The target is peptide deformylase from Actinomycetes.

Target sequence: MSVRPIRLLGDPVLRNGSAEVVDFDRQLRGLVRDLWDTMESSGGAGLAAPQLGEPLLVFTYHCAGHAGHLVNPSLYPLGEQKHDAPEGCLSVPGADRVCPRYRTVLVRGWNMHGEPVEVAGSELLARCLQHETDHLHGVIFLDRLDECSQPSRTGRGPAESPLGEAGPVTEQDPQSSFGGLH

Starting nanobody, numbered sequentially rather than by an antibody scheme: QVQLQESGGGLVQPGGSLRLSCAASGFTSSTLTVGWFRQAPGKEREFVAASDWSGRRTNYADSVKGRFTISTDNAKNTVYLQMNSLNSGDTAVYYCAALYGWLPDTYRERFYRYWGQGTQVTVSS

Predicted structure:
Amino acid sequence: MSVRPIRLLGDPVLRNGSAEVVDFDRQLRGLVRDLWDTMESSGGAGLAAPQLGEPLLVFTYHCAGHAGHLVNPSLYPLGEQKHDAPEGCLSVPGADRVCPRYRTVLVRGWNMHGEPVEVAGSELLARCLQHETDHLHGVIFLDRLDECSQPSRTGRGPAESPLGEAGPVTEQDPQSSFGGLH
Amino acid sequence: QVQLQESGGGLVQPGGSLRLSCAASGFTSSTLTVGWFRQAPGKEREFVAASDWSGRRTNYADSVKGRFTISTDNAKNTVYLQMNSLNSGDTAVYYCAALYGWLPDTYRERFYRYWGQGTQVTVSS
Repeated sequence: MSVRPIRLLGDPVLRNGSAEVVDFDRQLRGLVRDLWDTMESSGGAGLAAPQLGEPLLVFTYHCAGHAGHLVNPSLYPLGEQKHDAPEGCLSVPGADRVCPRYRTVLVRGWNMHGEPVEVAGSELLARCLQHETDHLHGVIFLDRLDECSQPSRTGRGPAESPLGEAGPVTEQDPQSSFGGLH
Repeated sequence: QVQLQESGGGLVQPGGSLRLSCAASGFTSSTLTVGWFRQAPGKEREFVAASDWSGRRTNYADSVKGRFTISTDNAKNTVYLQMNSLNSGDTAVYYCAALYGWLPDTYRERFYRYWGQGTQVTVSS
């Protein structure tokens, strides 16, 4: 069993961003296996490589009846509508919060064999895909809490307020971490 | 590793135009997003514009929309910023920056992992 320790908020690897995967080799396939095994052991809906201490653009997901992984992803909203719902993170234990996410998204990237893949998601799957993509870029869900209940914005450069550990505690539920959301 | 080199900065009169170039190298996929940021003396660095590598998706700061145009030339691995109707508020060091993939909030500096050294643009009144 390739279960590995999950890095917690405060570890620099969760903030420094990730490198592109260049080589689609045995080491990449091993990382995807470790992500999958650790995600499943922890009951998570997804897991990103930085959460295993690997600053690479890779994540796995098993969410809302869908399972897979993405390498070097790009994420596109499929509409401007957002949805406020509970979200938690395996790297931030006990800190579930209501978090805004796009209701529908399209993610494009590659699988571990270098083949193009595309995943369209709505509701919980869309939340999971956005959560894990953020991790690849050093963003955690607490950073997004001040965007709650806002209509979509275009072409603006508003100031962003990163919310480290400062988000309000709402709907505390030990089983509802986003890594555990169902 | 991605390397970025800006060029095309200089001194220009108000109302004038400049075109900045960002030559990118050291990458193996066409998923790069390139952004332009600027920093005036004593101010925080601010977003200007971003484009995906295809040029199909772009984003502009409100202060430059309609005056600046970002474009790509994939054959030359170069991204351009055409700056028209320049005014004194546009005086700054302009930085080219890059990240892999497209994200909905490309205006956020925190997503850009790779940075050029900057090129000075001065609009003299």

All structures and binding effects here are computed, not measured.

## Trial 1: Position 31

What happens on changing the binder's threonine 31 to asparagine, in CDR1?

Prediction: Binding gets a boost, and this design becomes the baseline. Threonine rests against the target's Trp110. Asparagine keeps that contact and adds a hydrogen bond to the target's Ser74, probably because its amide reaches farther. Nearby, the binder's Thr28 settles against the target's Val22.

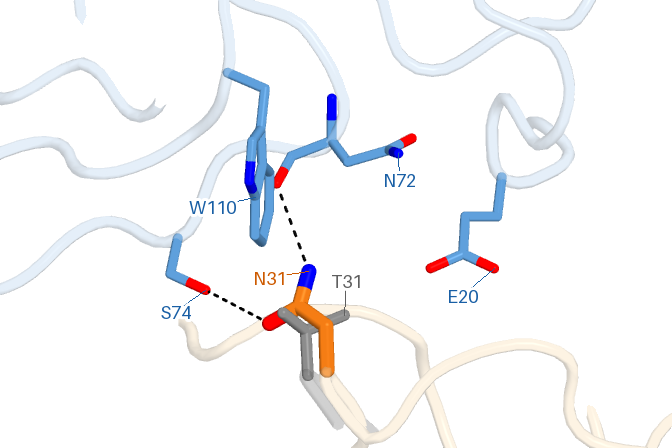
Threonine 31 (gray) to asparagine (orange), with target residues Glu20, Asn72, Ser74 and Trp110 in blue. Only one of the repeated predictions is pictured each time, with dashes for its possible hydrogen bonds; the description keeps to bonds found in a majority of the models.

## Trial 2: Position 111

How does phenylalanine 111 to serine, in CDR3, affect the design?

Prediction: A large loss, with no reliable binding pose, so the baseline stands. Phenylalanine lies against the target's His137 and Val139. Serine is likely too small and polar to cover that patch.

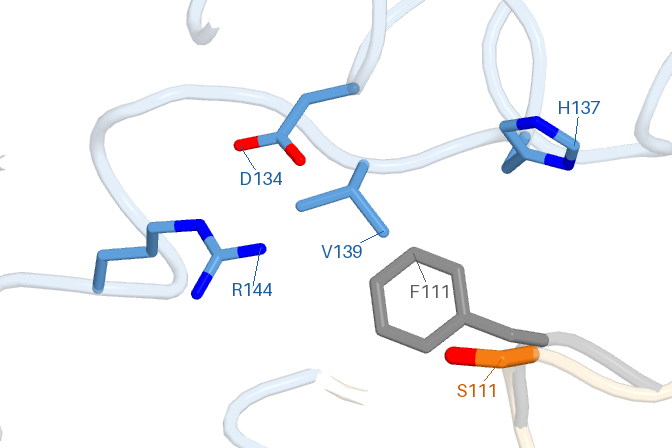
Phenylalanine 111 to serine, overlaid on the earlier pose, with target His137 and Val139.

## Trial 3: Position 113

What does CDR3's arginine 113 to glutamate do?

Prediction: Binding drops sharply, and the placement becomes uncertain. Arginine hydrogen-bonds to the backbone of the target's Asn16 and Gly17 and leans on Ser18. Backbone carbonyls need hydrogen-bond donors, a role glutamate cannot fill, which may explain the loss. Arginine stays.

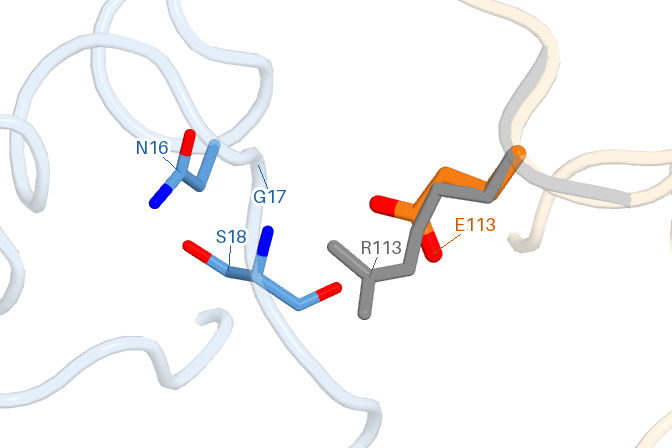
Arginine 113 to glutamate, overlaid on the earlier pose, with target Asn16, Gly17 and Ser18.

## Trial 4: Positions 102 and 104

What if CDR3 takes both tryptophan 102 to serine and proline 104 to leucine?

Prediction: The pair greatly diminishes binding, leaves no dependable pose and is dropped. Trp102 rests on the target's Tyr76 while its backbone hydrogen-bonds to Ser74 and Leu75. Pro104 nestles against the target's Leu75, Pro77 and Tyr102. Losing the large ring or the proline's stiffness could unsettle this stretch, but their effects cannot be separated.

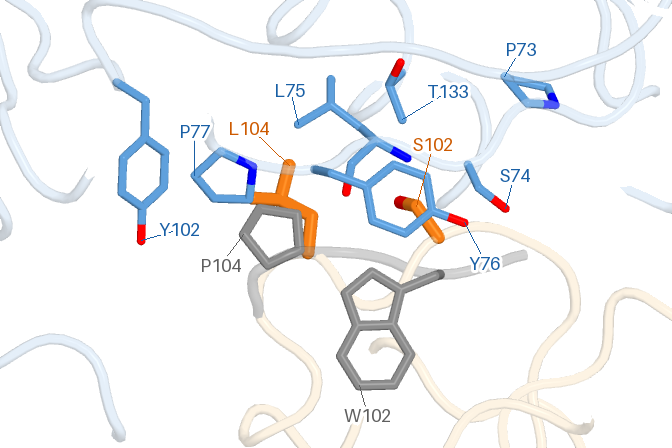
Tryptophan 102 to serine and proline 104 to leucine, overlaid on the earlier pose, with target Leu75, Tyr76, Pro77 and Tyr102.

## Trial 5: Position 57

Does arginine 57 to phenylalanine, in CDR2, make a difference?

Prediction: Binding is essentially unchanged, and the baseline holds. Both side chains lie against the target's Tyr76. Phenylalanine removes a positive charge near the target's Arg108, but the binder's Thr28 loses contact with the target's Val22, so the effects may cancel.

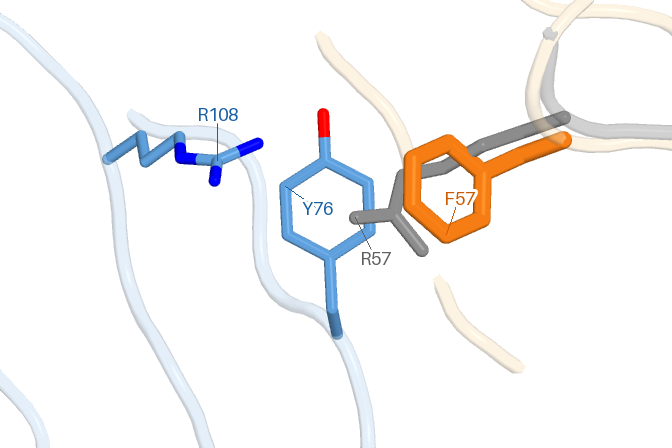
Arginine 57 to phenylalanine, with target Tyr76 and Arg108.

## Trial 6: Position 103

How does the design respond to leucine 103 to glycine, in CDR3?

Prediction: A steep loss of binding, with no trustworthy pose. Leucine presses against the target's His137. Glycine removes that nonpolar surface and may also loosen the loop, so the baseline keeps leucine.

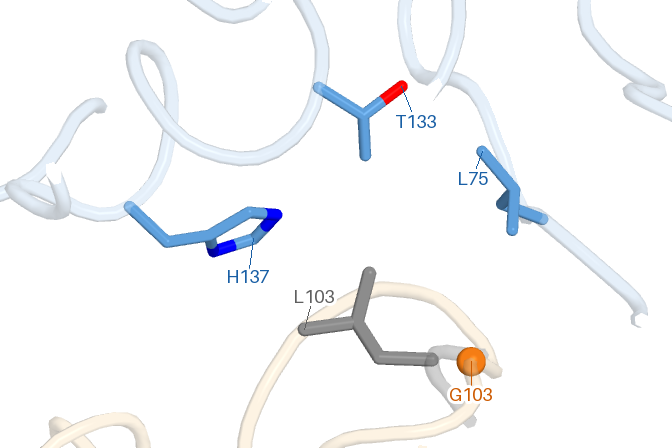
Leucine 103 to glycine, overlaid on the earlier pose, with target Leu75, Thr133 and His137.

## Trial 7: Position 110

What comes of changing CDR3's arginine 110 to leucine?

Prediction: Binding is much diminished, and the change is discarded. Arginine lies against the target's Val139, whereas leucine only grazes His137 and Val139 in a shifted pose. A hydrophobic residue might seem a natural partner for valine, but arginine's reach or charge appears to matter more.

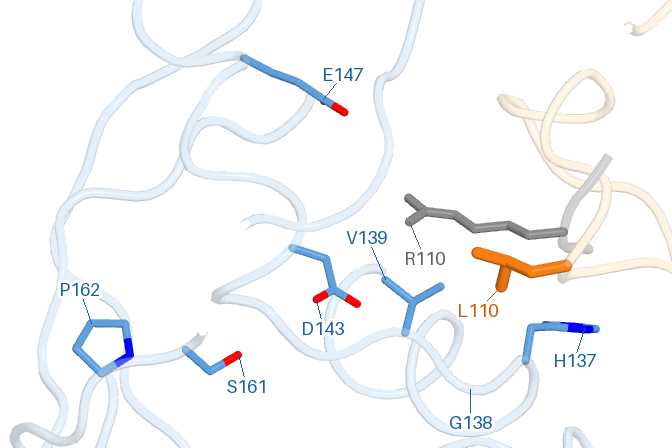
Arginine 110 to leucine, with target His137, Gly138, Val139 and Asp143.

## Trial 8: Positions 31 and 57

What is the effect of asparagine 31 to alanine together with arginine 57 to serine?

Prediction: A loss, so neither is kept. Ala31 gives up asparagine's contacts with the target's Ser74 and Trp110, and Ser57 hardly reaches Tyr76. The pose moves: the binder's Tyr100 gains a hydrogen bond to the target's Glu20, but its Thr28 and Arg110 lose their packing. Either shortened side chain could be responsible.

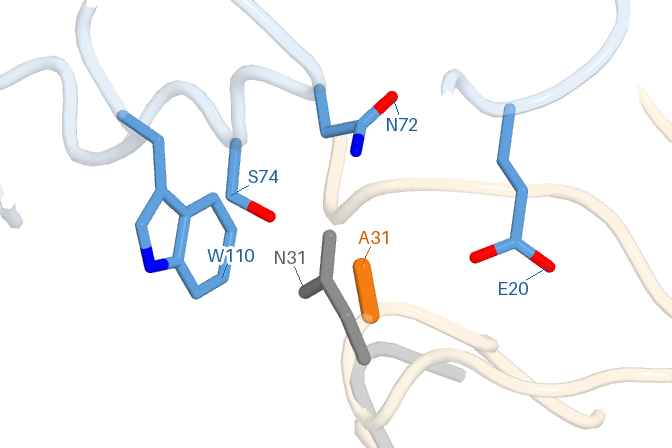
Asparagine 31 to alanine, with target Glu20, Asn72, Ser74 and Trp110.

## Trial 9: Positions 99 and 111

How does CDR3 fare with leucine 99 to phenylalanine and phenylalanine 111 to tyrosine?

Prediction: A gain, and both changes enter the baseline. Leucine only brushes the target's His137, while Phe99 packs against it. Tyr111 preserves the ring's contacts with the target's His137 and Val139 and adds a hydrogen bond to Arg144, something its hydroxyl makes possible. The binder's Arg110 also picks up the target's Gly138. Fuller packing and the new bond could both contribute, though neither is tested alone.

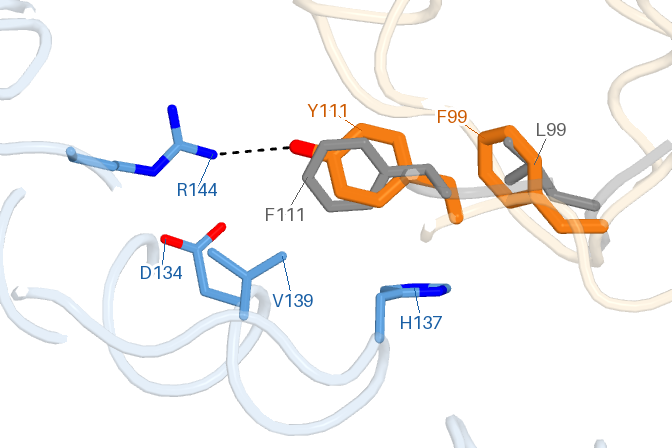
Leucine 99 to phenylalanine and phenylalanine 111 to tyrosine, with target Asp134, His137, Val139 and Arg144.

## Trial 10: Positions 31 and 113

What follows from asparagine 31 to phenylalanine plus arginine 113 to serine?

Prediction: Binding falls heavily, no clear pose emerges, and the baseline remains. In that baseline, Asn31 hydrogen-bonds to the target's Ser74 and the backbone of Asn72, which phenylalanine's ring cannot do. Serine probably falls short of the target's Asn16 and Gly17. Either deficit could account for the result.

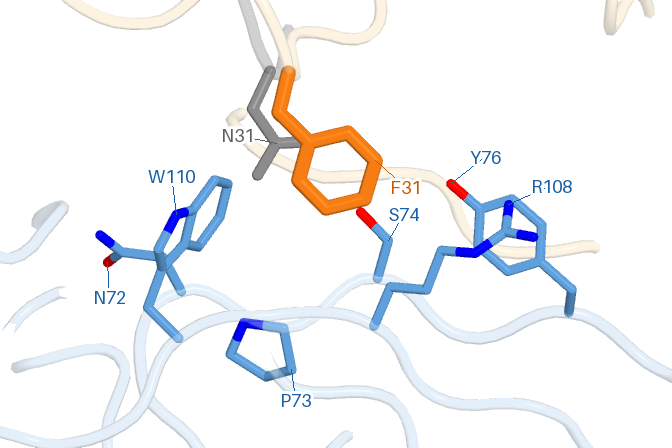
Asparagine 31 to phenylalanine, overlaid on the earlier pose, with target Asn72, Ser74 and Trp110.

## Trial 11: Position 113

And what about arginine 113 to lysine?

Prediction: No appreciable change, so arginine is retained. Lysine keeps the hydrogen bond to the target's Asn16 backbone and packs along Gly17 and Ser18. Elsewhere, the binder's Leu103, Asp105 and Arg108 gain contacts, while its Asn31 loses those with the target's Asn72 and Trp110. Set beside glutamate, this suggests the site favors a long, positively charged donor.

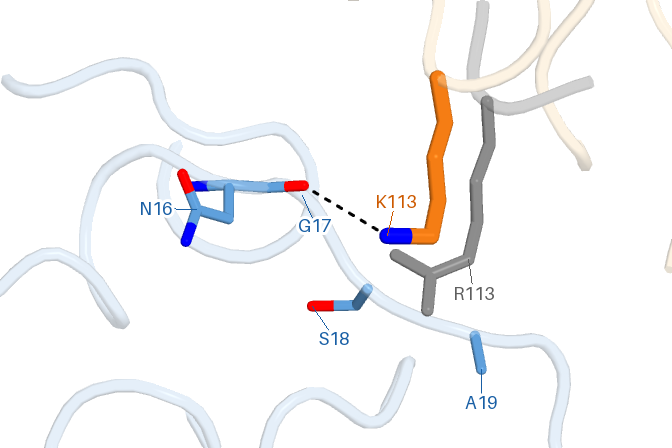
Arginine 113 to lysine, with target Asn16, Gly17, Ser18 and Ala19.

## Trial 12: Positions 99 and 103

What happens with phenylalanine 99 to lysine and leucine 103 to lysine?

Prediction: Together they severely diminish binding, leave the pose unresolved and are set aside. Both original residues rest on the target's His137. Burying charged amines in that snug patch is probably costly, although the share of each is unknown.

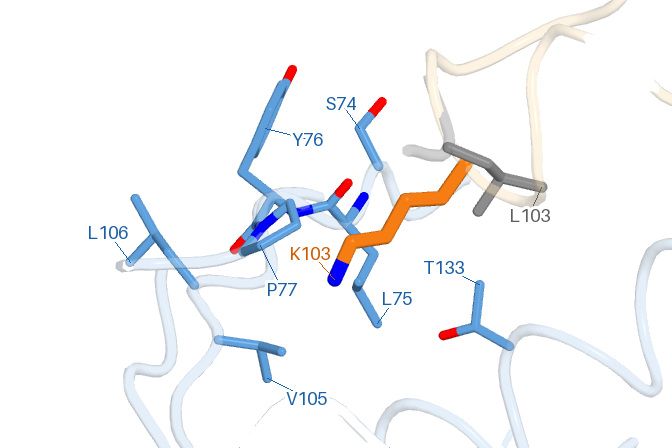
Leucine 103 to lysine, overlaid on the earlier pose, with target Leu75, Tyr76 and Thr133.

## Trial 13: Positions 31 and 113

How do asparagine 31 to valine and arginine 113 to histidine work together?

Prediction: A major loss without a convincing pose, and the baseline is unchanged. Valine cannot make asparagine's side-chain hydrogen bonds to the target's Asn72 and Ser74. Histidine, shorter than arginine and usually neutral, may miss the target's Asn16 and Gly17. Either or both could matter.

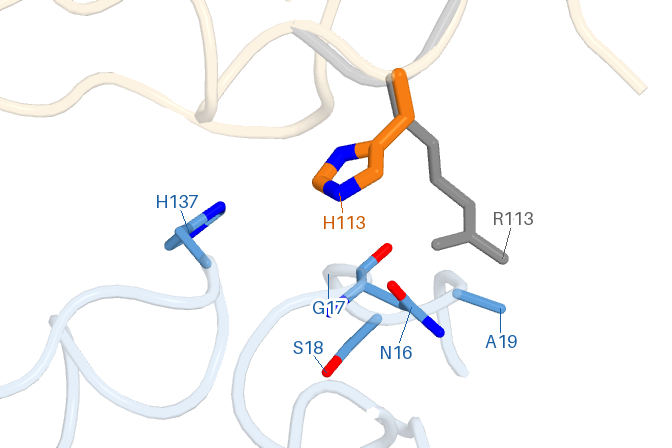
Arginine 113 to histidine, overlaid on the earlier pose, with target Asn16, Gly17 and Ser18.

## Trial 14: Positions 101 and 107

What do glycine 101 to arginine and tyrosine 107 to phenylalanine do in CDR3?

Prediction: Binding weakens greatly, and neither change is adopted. Glycine only skims the target's Pro73 and Ser74, whereas arginine packs against Leu57, Asn72 and Pro73 and hydrogen-bonds to the backbone there. Phe107 loses tyrosine's faint touch on the target's Glu147.

The pose shifts, pulling the binder's Thr28 from the target's Glu20 and Val22 and breaking Asn31's bond to the target's Asn72. Arginine's bulk may be displacing CDR1, though it is not tested alone.

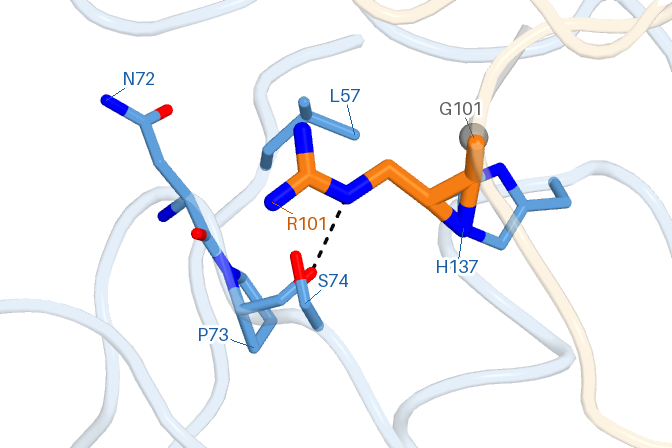
Glycine 101 to arginine, with the earlier binder overlaid on the new pose, beside target Leu57, Asn72 and Pro73.

## Trial 15: Position 110

How does arginine 110 to aspartate turn out?

Prediction: A large drop in binding, with no settled pose, so arginine remains. In the current baseline it hydrogen-bonds to the backbone of the target's Arg15 and packs against Arg15, Gly138 and Val139, despite the like charge. An acid might look attractive beside Arg15, but aspartate probably lacks the necessary reach and donor groups.

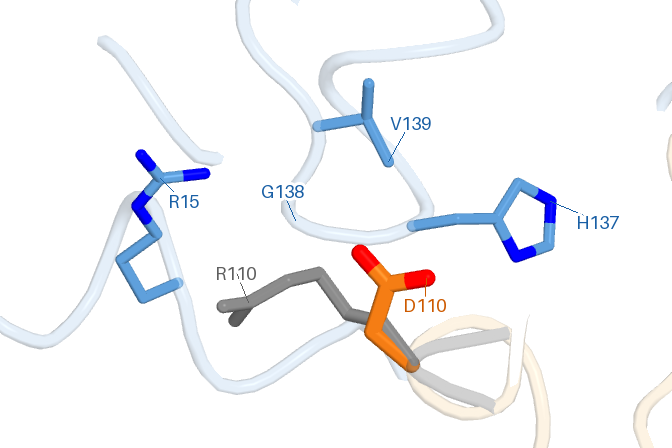
Arginine 110 to aspartate, overlaid on the earlier pose, with target Arg15, Gly138 and Val139.

## Trial 16: Positions 100 and 110

What results from CDR3's tyrosine 100 to arginine combined with arginine 110 to tyrosine?

Prediction: Binding suffers badly, and the baseline stays. Tyr100 rests on the target's Glu20, but arginine forms no lasting contact despite its complementary charge. Tyr110 likewise finds no steady partner, and the nanobody adopts a different pose. Losing Arg110 could be enough, given the single changes there, so Arg100's effect is unclear.

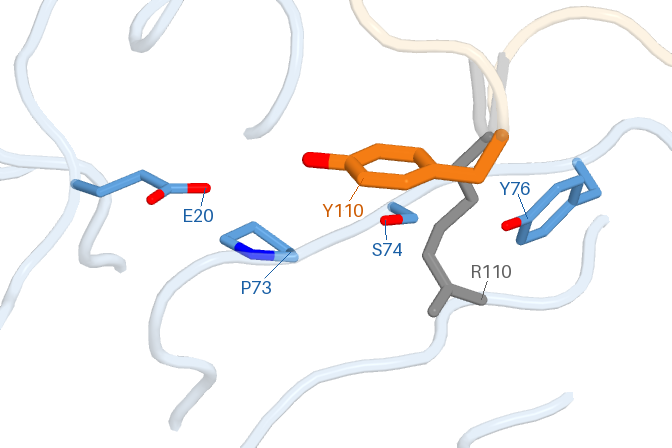
Arginine 110 to tyrosine, with the earlier binder overlaid on the new pose, showing target Glu20, Pro73, Ser74 and Tyr76.

## Trial 17: Positions 29 and 105

What about serine 29 to aspartate in CDR1, with aspartate 105 to leucine in CDR3?

Prediction: The pair sharply diminishes binding, yields no reliable pose and is not kept. Ser29 hydrogen-bonds to the target's Glu20, which would likely repel aspartate. Asp105 forms a salt bridge with the target's Arg144, which leucine cannot replace. Either mismatch could be the cause.

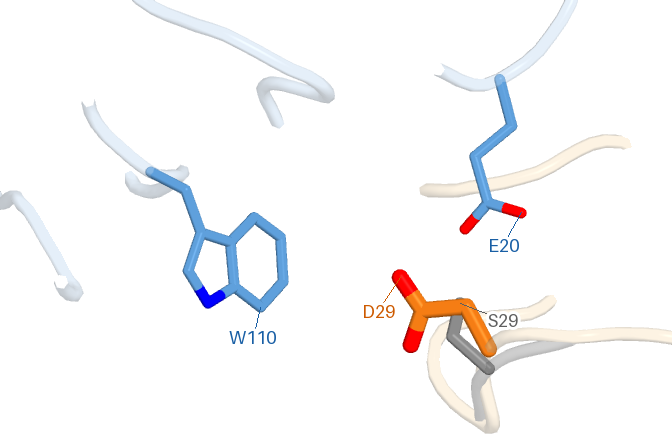
Serine 29 to aspartate, overlaid on the earlier pose, with target Glu20 and Trp110.

## The resulting design

The best design comes from trial 9 and carries threonine 31 to asparagine, leucine 99 to phenylalanine and phenylalanine 111 to tyrosine. It shows a large predicted gain over the start, with a confidently modelled interface.

Final sequence: QVQLQESGGGLVQPGGSLRLSCAASGFTSSNLTVGWFRQAPGKEREFVAASDWSGRRTNYADSVKGRFTISTDNAKNTVYLQMNSLNSGDTAVYYCAAFYGWLPDTYRERYYRYWGQGTQVTVSS

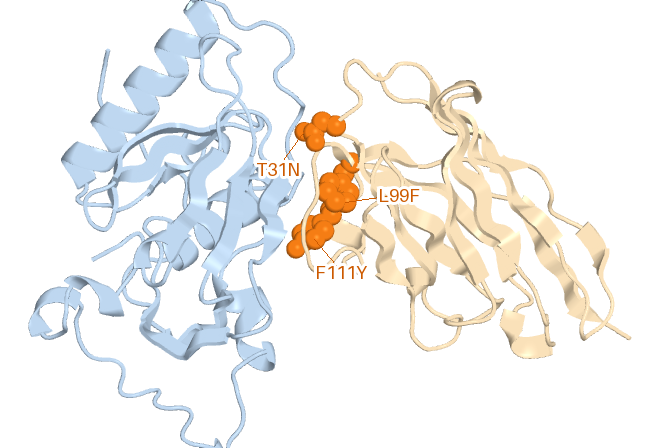
The final complex, with the target pale blue, the binder pale orange and the changed side chains as orange spheres.

## What this target wants

The predictions favor a CDR3 that covers the target's His137 and Val139 with nonpolar and aromatic side chains: Phe99, Leu103 and Tyr111, whose hydroxyl also reaches Arg144. The binder's Trp102 and Pro104 fit along the target strand from Ser74 to Pro77, and its Asp105 and Arg108 pair with the target's Arg144 and Glu147.

Around this core, they favor hydrogen-bond donors on the binder: serine at 29, asparagine at 31, arginine at 110, and arginine or lysine at 113. Position 57 accepts arginine or phenylalanine against the target's Tyr76.

They argue against shrinking 103 or 111, replacing Arg110, or putting an acid at 113. Paired changes also suggest avoiding lysine near the target's His137, an acid beside its Glu20, and bulk at binder position 101, where new contacts may come at the expense of existing ones.